The target was an REase AHJR-like domain-containing protein from Acetobacteraceae.

Target sequence: MSASSSRIEEAALQAVVPSLEAEGFQVFVQPTRRMLPSFMERYQPDAIAVRPDKKVALEVLANSAQTGGYRERVTRLQAMFADHPDWEFRVIYAPESDAAEDIPVSPREAIEELLARVEAAYDAMGPAAALLAAWAAFEAAARALAPNVYGRPQPTSRLIEGLAGEGYITPDEADIIRQVSRFRVQIAHGRLDLVPAREHVDGLIRITREMLSQLA

Starting nanobody, numbered sequentially along the chain: EVQLQASGGGFVQPGGSLRLSCAASGYIFSRPIMGWFRQAPGKEREFVSAIYNRDGSKTYYADSVKGRFTISRDNSKNTVYLQMNSLRAEDTATYYCAPAGWGSDGFTVPSEDYWGQGTQVTVSS

Predicted starting complex, target first:
Amino acid sequence: MSASSSRIEEAALQAVVPSLEAEGFQVFVQPTRRMLPSFMERYQPDAIAVRPDKKVALEVLANSAQTGGYRERVTRLQAMFADHPDWEFRVIYAPESDAAEDIPVSPREAIEELLARVEAAYDAMGPAAALLAAWAAFEAAARALAPNVYGRPQPTSRLIEGLAGEGYITPDEADIIRQVSRFRVQIAHGRLDLVPAREHVDGLIRITREMLSQLA
Amino acid sequence: EVQLQASGGGFVQPGGSLRLSCAASGYIFSRPIMGWFRQAPGKEREFVSAIYNRDGSKTYYADSVKGRFTISRDNSKNTVYLQMNSLRAEDTATYYCAPAGWGSDGFTVPSEDYWGQGTQVTVSS
């Protein structure tokens, strides 16, 4: 769970605690292994809620996590509880920010044109500006791949993990993008003395083009 | 529509070998992670192997097949292969190929829209 995504999910969890307490439950956030039954040895819930006749395991997910692989994970977790009627498995979906507006999907051609302009103007604009422009193309490509998932701005770590989880990028490519993101964040906050390696800009451009090749 | 054509299955004695092929249409083969899955009668579909670098240099195998099966890809033919050696009765299943992902909990199973017909492998004496 990323730091910024963790705050939203933590707030969602804290919002349901009073209703659980009103139902007579005692709630334990981030329970220790000793508090969990043996059938959960491979599972760590975000919280448990306990009363004499019933126990609830709580899993908090972002709304964007309702895609592919996360749905199968939720189904497998639900099945784990099938033989344990004194336990209930419950998922809490954290809301997306209401302040962010949807960003329109850019056509493939517009994204490709931006990448070509970055390559053609690299020496004139320099590596920092090239990186920022290539990053914009990367986010546009992610949005084009899954507009219902990436149509709103979201934390970089969630974007990268989502793309890898859906199979649009490899684990090695995700690592490259994480490195690029660290330069991008600092440059965007005014660290203009930073000189990203040409390799980082080229890597982001290459990965972005490979993402575009996966569009239908 | 997406089309994935798994082929190369058949009837083989224990200890035998088969080579499965999976031809993918255009943009599906552009997916960087391709995997093999199998489903025996009365059981759930399970992961077999994945090739998860675009150049074919990184591979992953379920413990039950490690050392016996080899996954590879040929980008010039838009094809993924599964070489199956030292086959056992428990390898009997319908084999499927599909794109996959890599999440915090390991390889992710693709959406239902990618599953094709599969190819039957039967290992029997």
């Amino acid at each position: 769970m990323s730091a910024s995504s963790s705050r939203i999910e933590e707030a969602a969890l804290q919002a349901v605690v009073p209703s659980l307490e009103a139902e007579g439950f005692q709630v334990f956030v981030q329970p220790t292994r000793r508090m969990l039954p043996s059938f959960m040895e491979r599972y760590q819930p975000d919280a448990i809620a306990v009363r004499p006749d019933k126990k609830v395991a709580l899993e908090v997910l972002a709304n964007s996590a309702q895609t592919g692989g996360y749905r199968e994970r939720v189904t497998r977790l639900q099945a784990m509880f099938a033989d344990h009627p004194d336990w209930e498995f419950r998922v809490i979906y954290a809301p997306e920010s209401d302040a962010a507006e949807d960003i329109p999907v850019s056509p493939r051609e517009a994204i490709e044109e931006l990448l070509a302009r970055v390559e053609a103007a690299y020496d004139a604009m320099g590596p920092a500006a090239a990186l920022l422009a290539a990053w914009a193309a990367f986010e546009a490509a992610a949005r084009a791949l899954a507009p219902n998932v990436y149509g709103r701005p979201q934390p970089t770590s969630r974007l990268i993990e989502g793309l890898a989880g859906e199979g649009y990028i490899t684990p090695d490519e995700a690592d490259i993008i994480r490195q690029v993101s660290r330069f991008r964040v600092q440059i965007a906050h005014g660290r203009l003395d930073l000189v990203p390696a040409r390799e980082h800009v080229d890597g982001l451009i290459r990965i972005t083009r490979e993402m575009l090749s996966q569009l239908a | 529509e997406v089309q994935l054509q798994a082929s190369g299955g058949g009837f083989v004695q224990p200890g035998g070998s088969l080579r499965l092929s999976c031809a993918a249409s255009g943009y599906i083969f552009s997916r960087p992670i391709m995997g093999w899955f199998r489903q025996a009668p009365g059981k759930e579909r399970e992961f077999v192997s994945a090739i998860y670098n675009r150049d074919g240099s990184k591979t992953y195998y379920a413990d039950s097949v490690k050392g016996r099966f080899t996954i590879s890809r040929d980008n010039s033919k838009n094809t993924v292969y599964l070489q199956m050696n030292s086959l056992r009765a428990e390898d009997t299943a319908t084999y499927y190929c599909a794109p996959a992902g890599w999440g915090s909990d390991g390889f992710t199973v693709p959406s239902e829209d990618y599953w094709g017909q599969g190819t039957q492998v039967t290992v029997s004496s």

All structures and binding effects described here were predicted by computation, and none was measured.

The first design made the change T108R in the binder's CDR3, and predicted affinity rose. Thr108 had formed a hydrogen bond to the backbone of target Gly165, and Arg108 did the same, so the contacts did not explain the gain. This design became the parent sequence, the best so far, on which changes were made and judged until a better one replaced it.

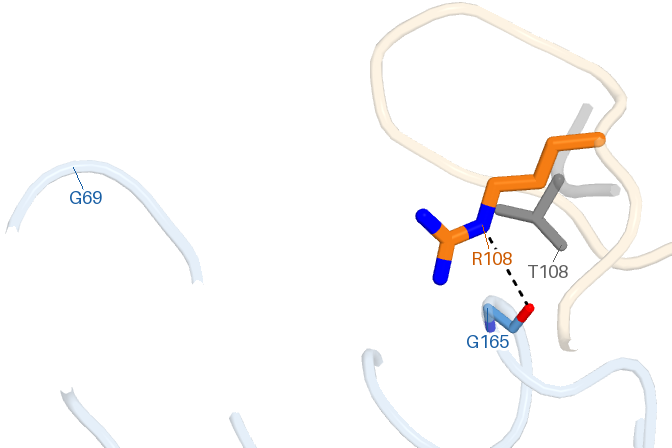
T108R near target Gly69 and Gly165, with the old side chain in gray, the new one in orange and target residues in blue. Dashes in these pictures mark polar contacts in a single prediction; the discussion ignores those that don't recur across predictions.

Combining Y27M, R31Y, G101W and P110Y gave a design that ranked far worse and was discarded. In the parent sequence, binder Tyr27 had rested against target Ala216, while Arg31 and Pro110 both contacted target Glu166. Binder Gly101 had grazed target residues Ala164 to Gly167, where a tryptophan may have lacked room. The variant could not be placed reliably, however, and no single change could be blamed.

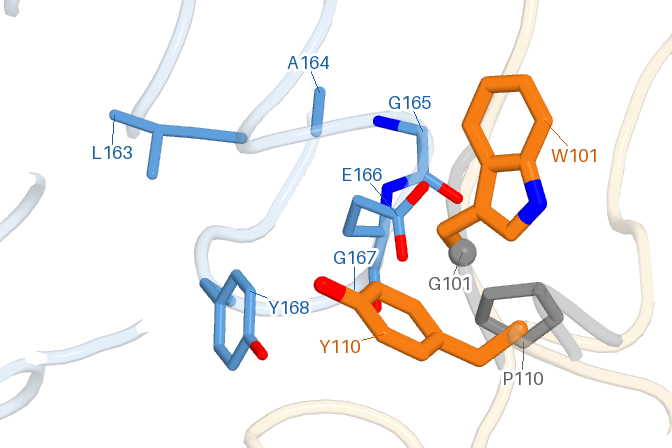
G101W and P110Y, laid onto the parent's pose, beside target residues Leu163 to Tyr168.

With I33K in CDR1, the binder was far less likely to bind, by the model. Ile33 had packed against target Thr170, whereas the variant had no dependable pose. Lysine carries a charge that is costly to remove from water, which may have made it a poor substitute at this packing contact.

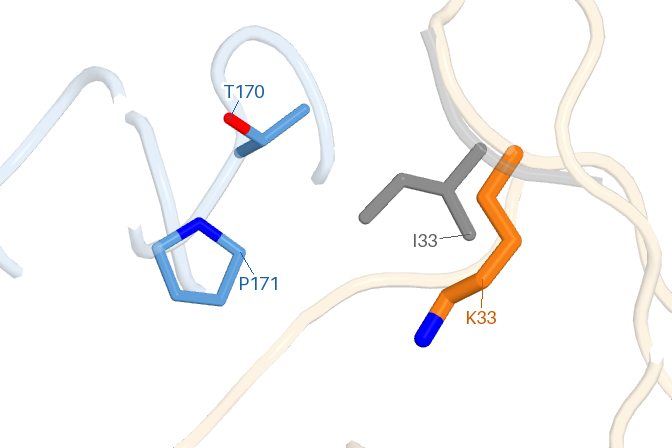
I33K beside target Thr170 and Pro171.

The change R54Y, in CDR2, lowered predicted affinity. Arg54 had formed salt bridges with target Glu173 and Glu210. The neutral tyrosine kept only the packing against Glu210, so in this pose its bulky ring apparently found no new partner.

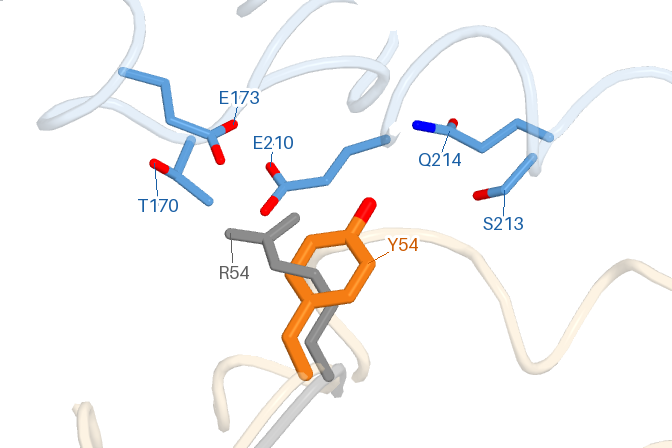
R54Y among target Thr170, Glu173, Glu210, Ser213 and Gln214.

At the same position, R54H ranked about the same as the parent sequence and was not adopted. His54 made no lasting contact with the target, and binder Ser30 lost its hydrogen bond to the backbone of target Ser213. Since the salt bridges vanished here at no evident cost, their loss alone probably did not explain the tyrosine result.

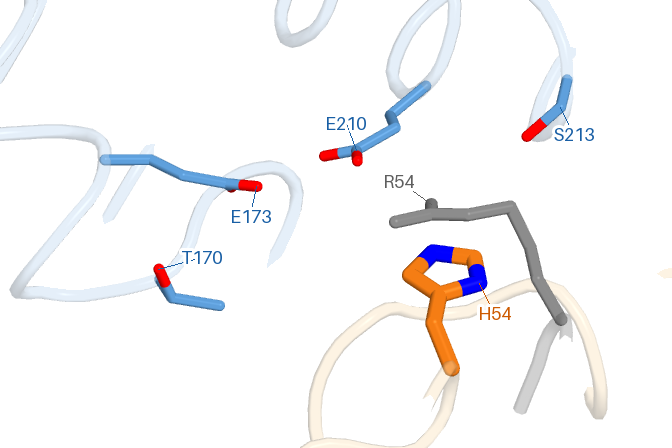
R54H near target Thr170, Glu173, Glu210 and Ser213.

The next design joined S30K, P32G and I33L in CDR1 with P110A in CDR3, and it was predicted to bind more tightly. The binder shifted on the target. Ser30 had bonded to the backbone of target Ser213; Lys30 instead lay against target Gln214 and bonded to the backbone of Leu215, despite approaching the like charge of binder Arg108. Pro32 had covered target Gly167 to Ile169, whereas Gly32 used its backbone to hydrogen-bond with target Gln214. Residue 33 moved from target Thr170 to Gly167, and Ala110 kept the proline's contact with target Glu166.

Elsewhere, binder Arg31 gained a salt bridge with target Glu166, and binder Tyr60 and Trp102 gained packing on target Pro171 and Ala164, respectively. Exchanging rigid proline for flexible glycine may have let the loop settle differently, but the credit could not be divided. All four changes entered the parent sequence.

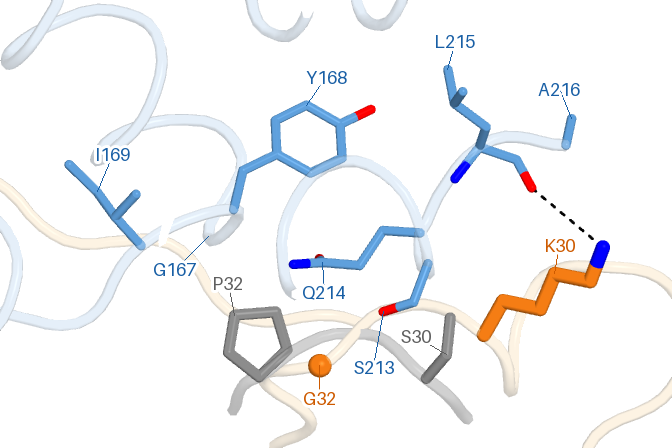
P32G and S30K with target residues Gly167 to Ile169 and Ser213 to Ala216.

Predicted affinity fell sharply with L33F. Phe33 kept the leucine's contact with target Gly167 and also reached Thr170, so lost packing at this position was not the explanation. A rigid aromatic ring may simply have fitted less well than a smaller aliphatic side chain.

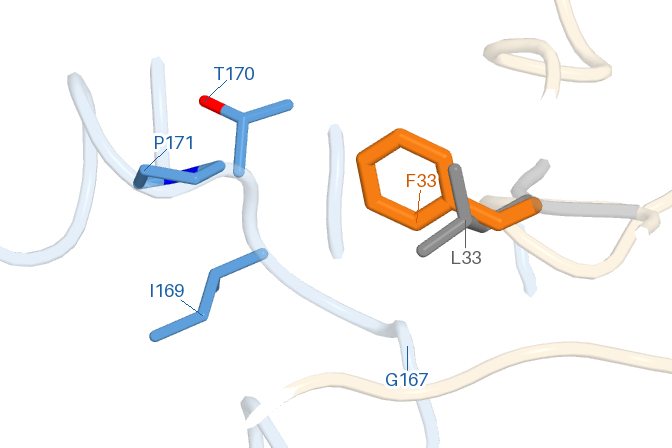
L33F near target Gly167 and Thr170, with the parent laid onto the new pose.

The CDR3 change W102A ranked far worse. Trp102 had packed against target Ala164, Thr170, Pro171 and Ala174, hydrogen-bonded to the backbone of Ile169, and paired its own backbone with those of Ala164 and Gly165. Alanine retained only the Ala164 backbone bond and the Pro171 contact. A new backbone bond between binder Gly32 and target Gly167 evidently could not make up for the missing indole ring.

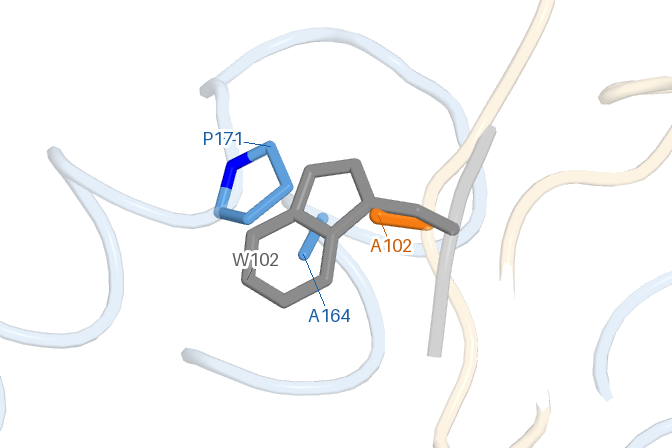
W102A beside target Ala164 and Pro171, with the parent laid onto the new pose.

R108Y left predicted affinity essentially unchanged, and the parent sequence kept its arginine. Arg108 by now only brushed target Gly165, whereas Tyr108 lay against target Gly69, Glu72, Arg76 and Gly165. Target Glu72 also gained a salt bridge with binder Arg45 and a hydrogen bond to the backbone of binder Val109. A broader interface was thus not necessarily a better one.

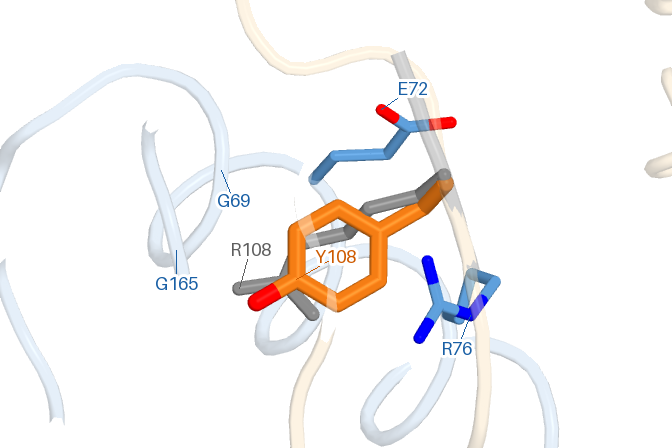
R108Y with target Gly69, Glu72, Arg76 and Gly165, the parent laid onto the new pose.

A design carrying G101S alone was predicted to bind much more weakly. Binder Gly101 had lightly touched target residues Ala164 to Gly167, and with serine the model found no convincing pose. Glycine lacks a side chain and allows unusual backbone angles, and either property may have helped to seat the neighboring Trp102.

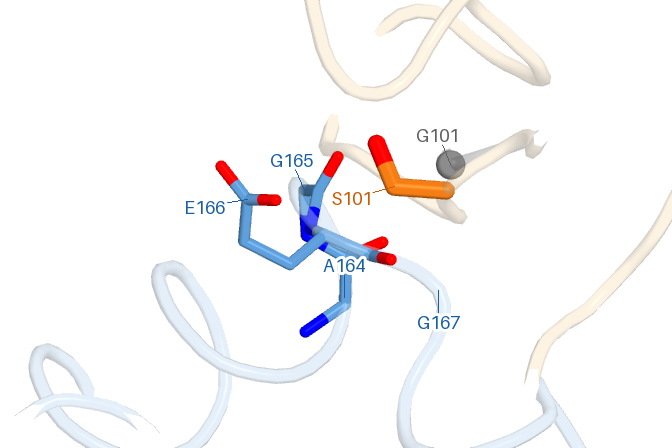
G101S, laid onto the parent's pose, beside target residues Ala164 to Gly167.

R54Y was then tried on the current parent sequence, and predicted affinity rose. In the shifted pose, Arg54 had no salt bridges, only packing on target Glu210 and a hydrogen bond to Ser213. Tyr54 spread across target Glu210, Ser213 and Gln214, while binder Tyr52 gained contact with target Glu173. The change that had earlier been unfavorable was now carried forward, probably because the new pose offered its ring a broader surface.

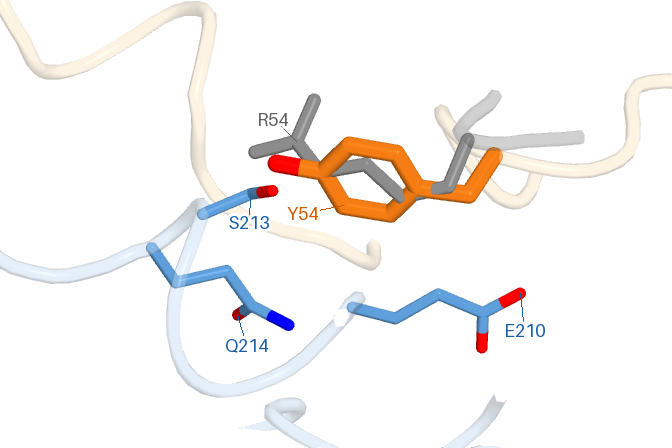
R54Y against target Glu210, Ser213 and Gln214.

By the model, S104P in CDR3 made binding far less likely. Neither serine nor proline held a steady contact with the target. Yet binder Lys58 lost its salt bridge with target Asp172, and Trp102 lost its hold on target Ile169 and Thr170. Proline restricts the backbone, so it may have acted indirectly by reshaping the loop.

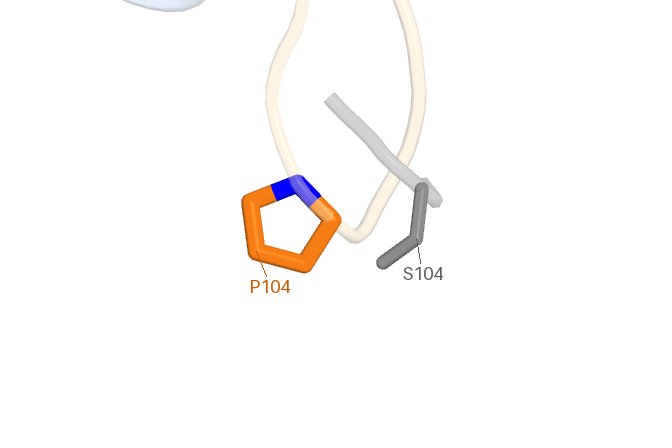
S104P, with the parent laid onto the new pose and no target residue close enough to draw.

Together, K30R, Y52G, Y54I and G101S ranked far worse. Tyr52 had hydrogen-bonded to target Glu173 and Glu210, but Gly52 merely grazed target Thr170, and Ile54 kept none of the contacts of Tyr54. The pose moved, breaking the salt bridge from binder Arg31 to target Glu166 and the backbone bond from binder Leu33 to target Gly167. Arg30 and Ser101 replaced faint contacts with hydrogen bonds to the backbones of target Ser213 and Gly165, respectively. The losses apparently outweighed these gains, although no one change could be singled out.

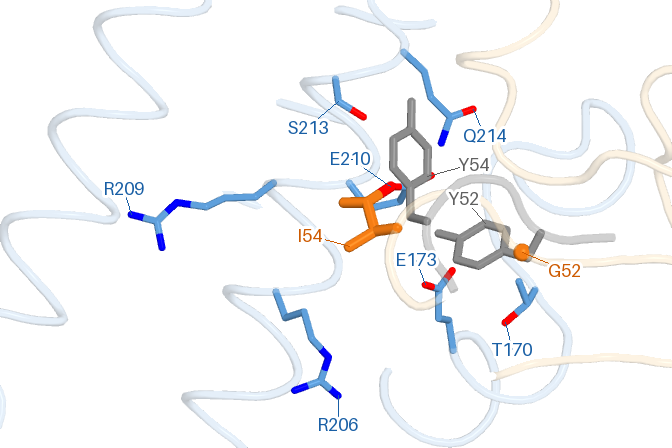
Y52G and Y54I near target Thr170, Glu173, Glu210, Ser213 and Gln214.

G32S caused a large drop in predicted affinity. Ser32 preserved the backbone hydrogen bond to target Gln214 and added packing on Tyr168. However, binder Leu33 slid from target Gly167 to Thr170, Tyr54 left target Gln214, and Lys58 lost its salt bridge with target Glu173. In this pose, even a small side chain seemed enough to displace other contacts.

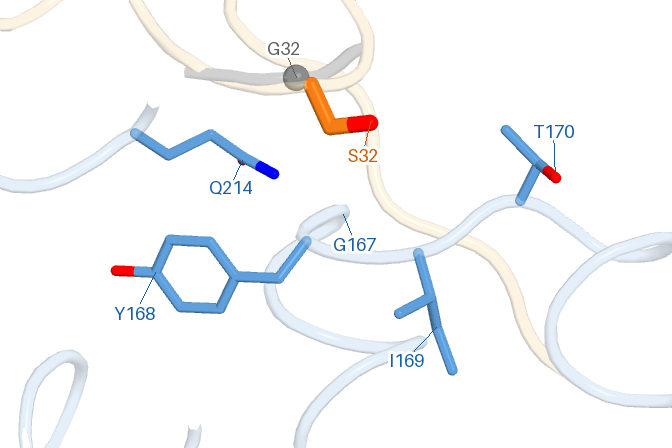
G32S near target Gly167, Tyr168, Thr170 and Gln214, with the parent laid onto the new pose.

The charge reversal R31E in CDR1 was predicted to weaken binding greatly. Arg31 had engaged target Glu166 through both a salt bridge and a hydrogen bond to its backbone, while leaning on Tyr168. The variant had no reliable pose, plausibly because Glu31 would have faced another negative charge.

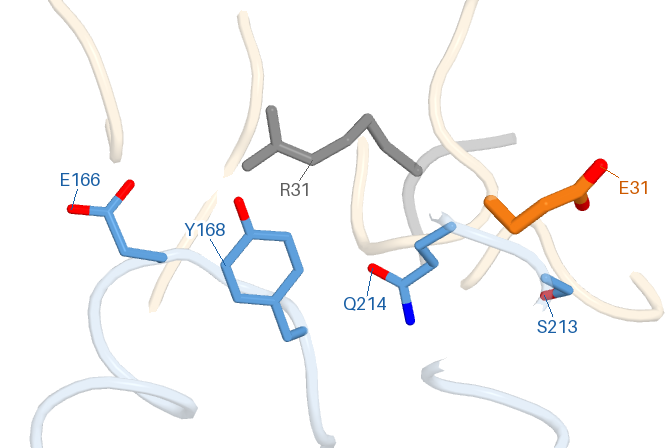
R31E with target Glu166, Tyr168, Ser213 and Gln214.

The W102V design ranked far worse than the parent sequence. Val102 kept the backbone bonds to target Ala164 and Gly165 and the contact with Pro171, but lost the tryptophan's wider packing and its bond to Ile169. As with alanine, a smaller hydrophobic side chain appeared unable to replace the broad face and hydrogen-bond donor of the indole.

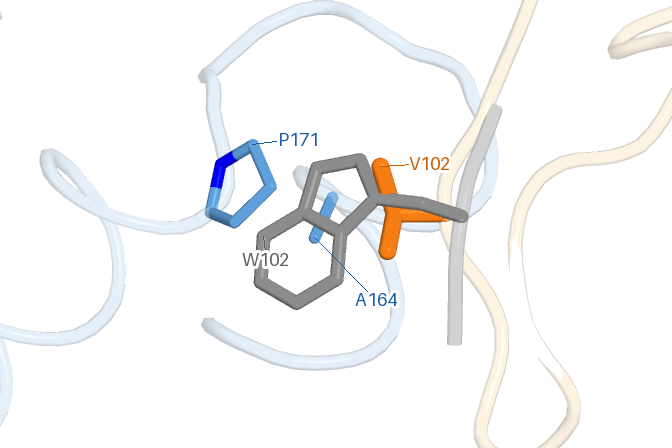
W102V beside target Ala164 and Pro171, with the parent laid onto the new pose.

With G32M, L33M, Y54H and G101N combined, predicted affinity fell steeply. Binder Gly32 and Leu33 had bonded to target Gln214 and Gly167, Tyr54 had covered the target helix around Ser213, and Gly101 had skimmed the stretch around target Gly165. No trustworthy pose remained. Replacing two glycines that had each failed to tolerate serine was a likely contributor, though this design could not establish it.

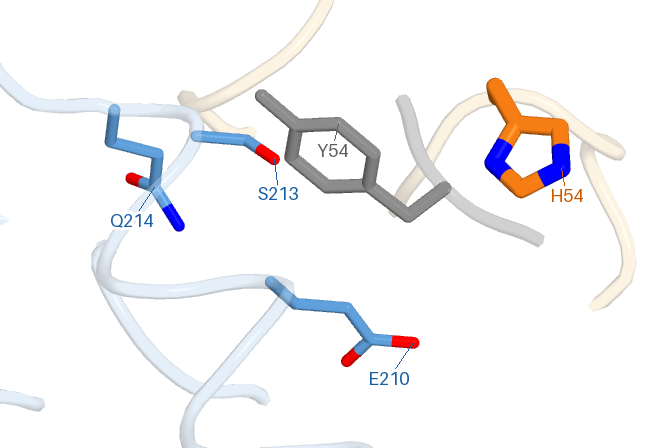
Y54H, laid onto the parent's pose, near target Glu210, Ser213 and Gln214.

The best design overall therefore carried S30K, P32G, I33L, R54Y, T108R and P110A. It ranked far better than the starting nanobody, and its interface was predicted with confidence.

Final sequence: EVQLQASGGGFVQPGGSLRLSCAASGYIFKRGLMGWFRQAPGKEREFVSAIYNYDGSKTYYADSVKGRFTISRDNSKNTVYLQMNSLRAEDTATYYCAPAGWGSDGFRVASEDYWGQGTQVTVSS

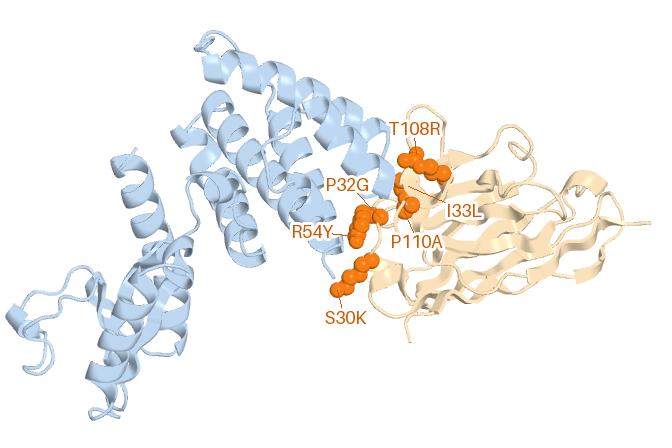
The final complex, with the target in pale blue, the binder in pale orange and side chains that differ from the start as orange spheres.

Against this target, the predictions favored a binder that gripped the stretch from Ala164 to Ala174 and the helix bearing Glu210 to Gln214. The clearest preferences in the binder were tryptophan at 102 for broad packing and hydrogen bonding, a positive arginine at 31 opposite target Glu166, an aliphatic residue such as leucine at 33, and glycine at 101 and, in the final pose, at 32. Tyrosine at 54 helped only after the pose had shifted. Binder Tyr52 and Lys58 supplied polar partners for the target's acidic Asp172, Glu173 and Glu210, and binder Tyr60 and Phe107 packed against target Pro171, although none of these was changed alone.

The predictions disfavored a negative charge at binder position 31, lysine or a bulky ring at 33, side chains on either glycine, smaller residues at 102, and proline at 104. Extra contacts alone did not ensure a better ranking, and the worth of a change could depend on the parent sequence in which it was made.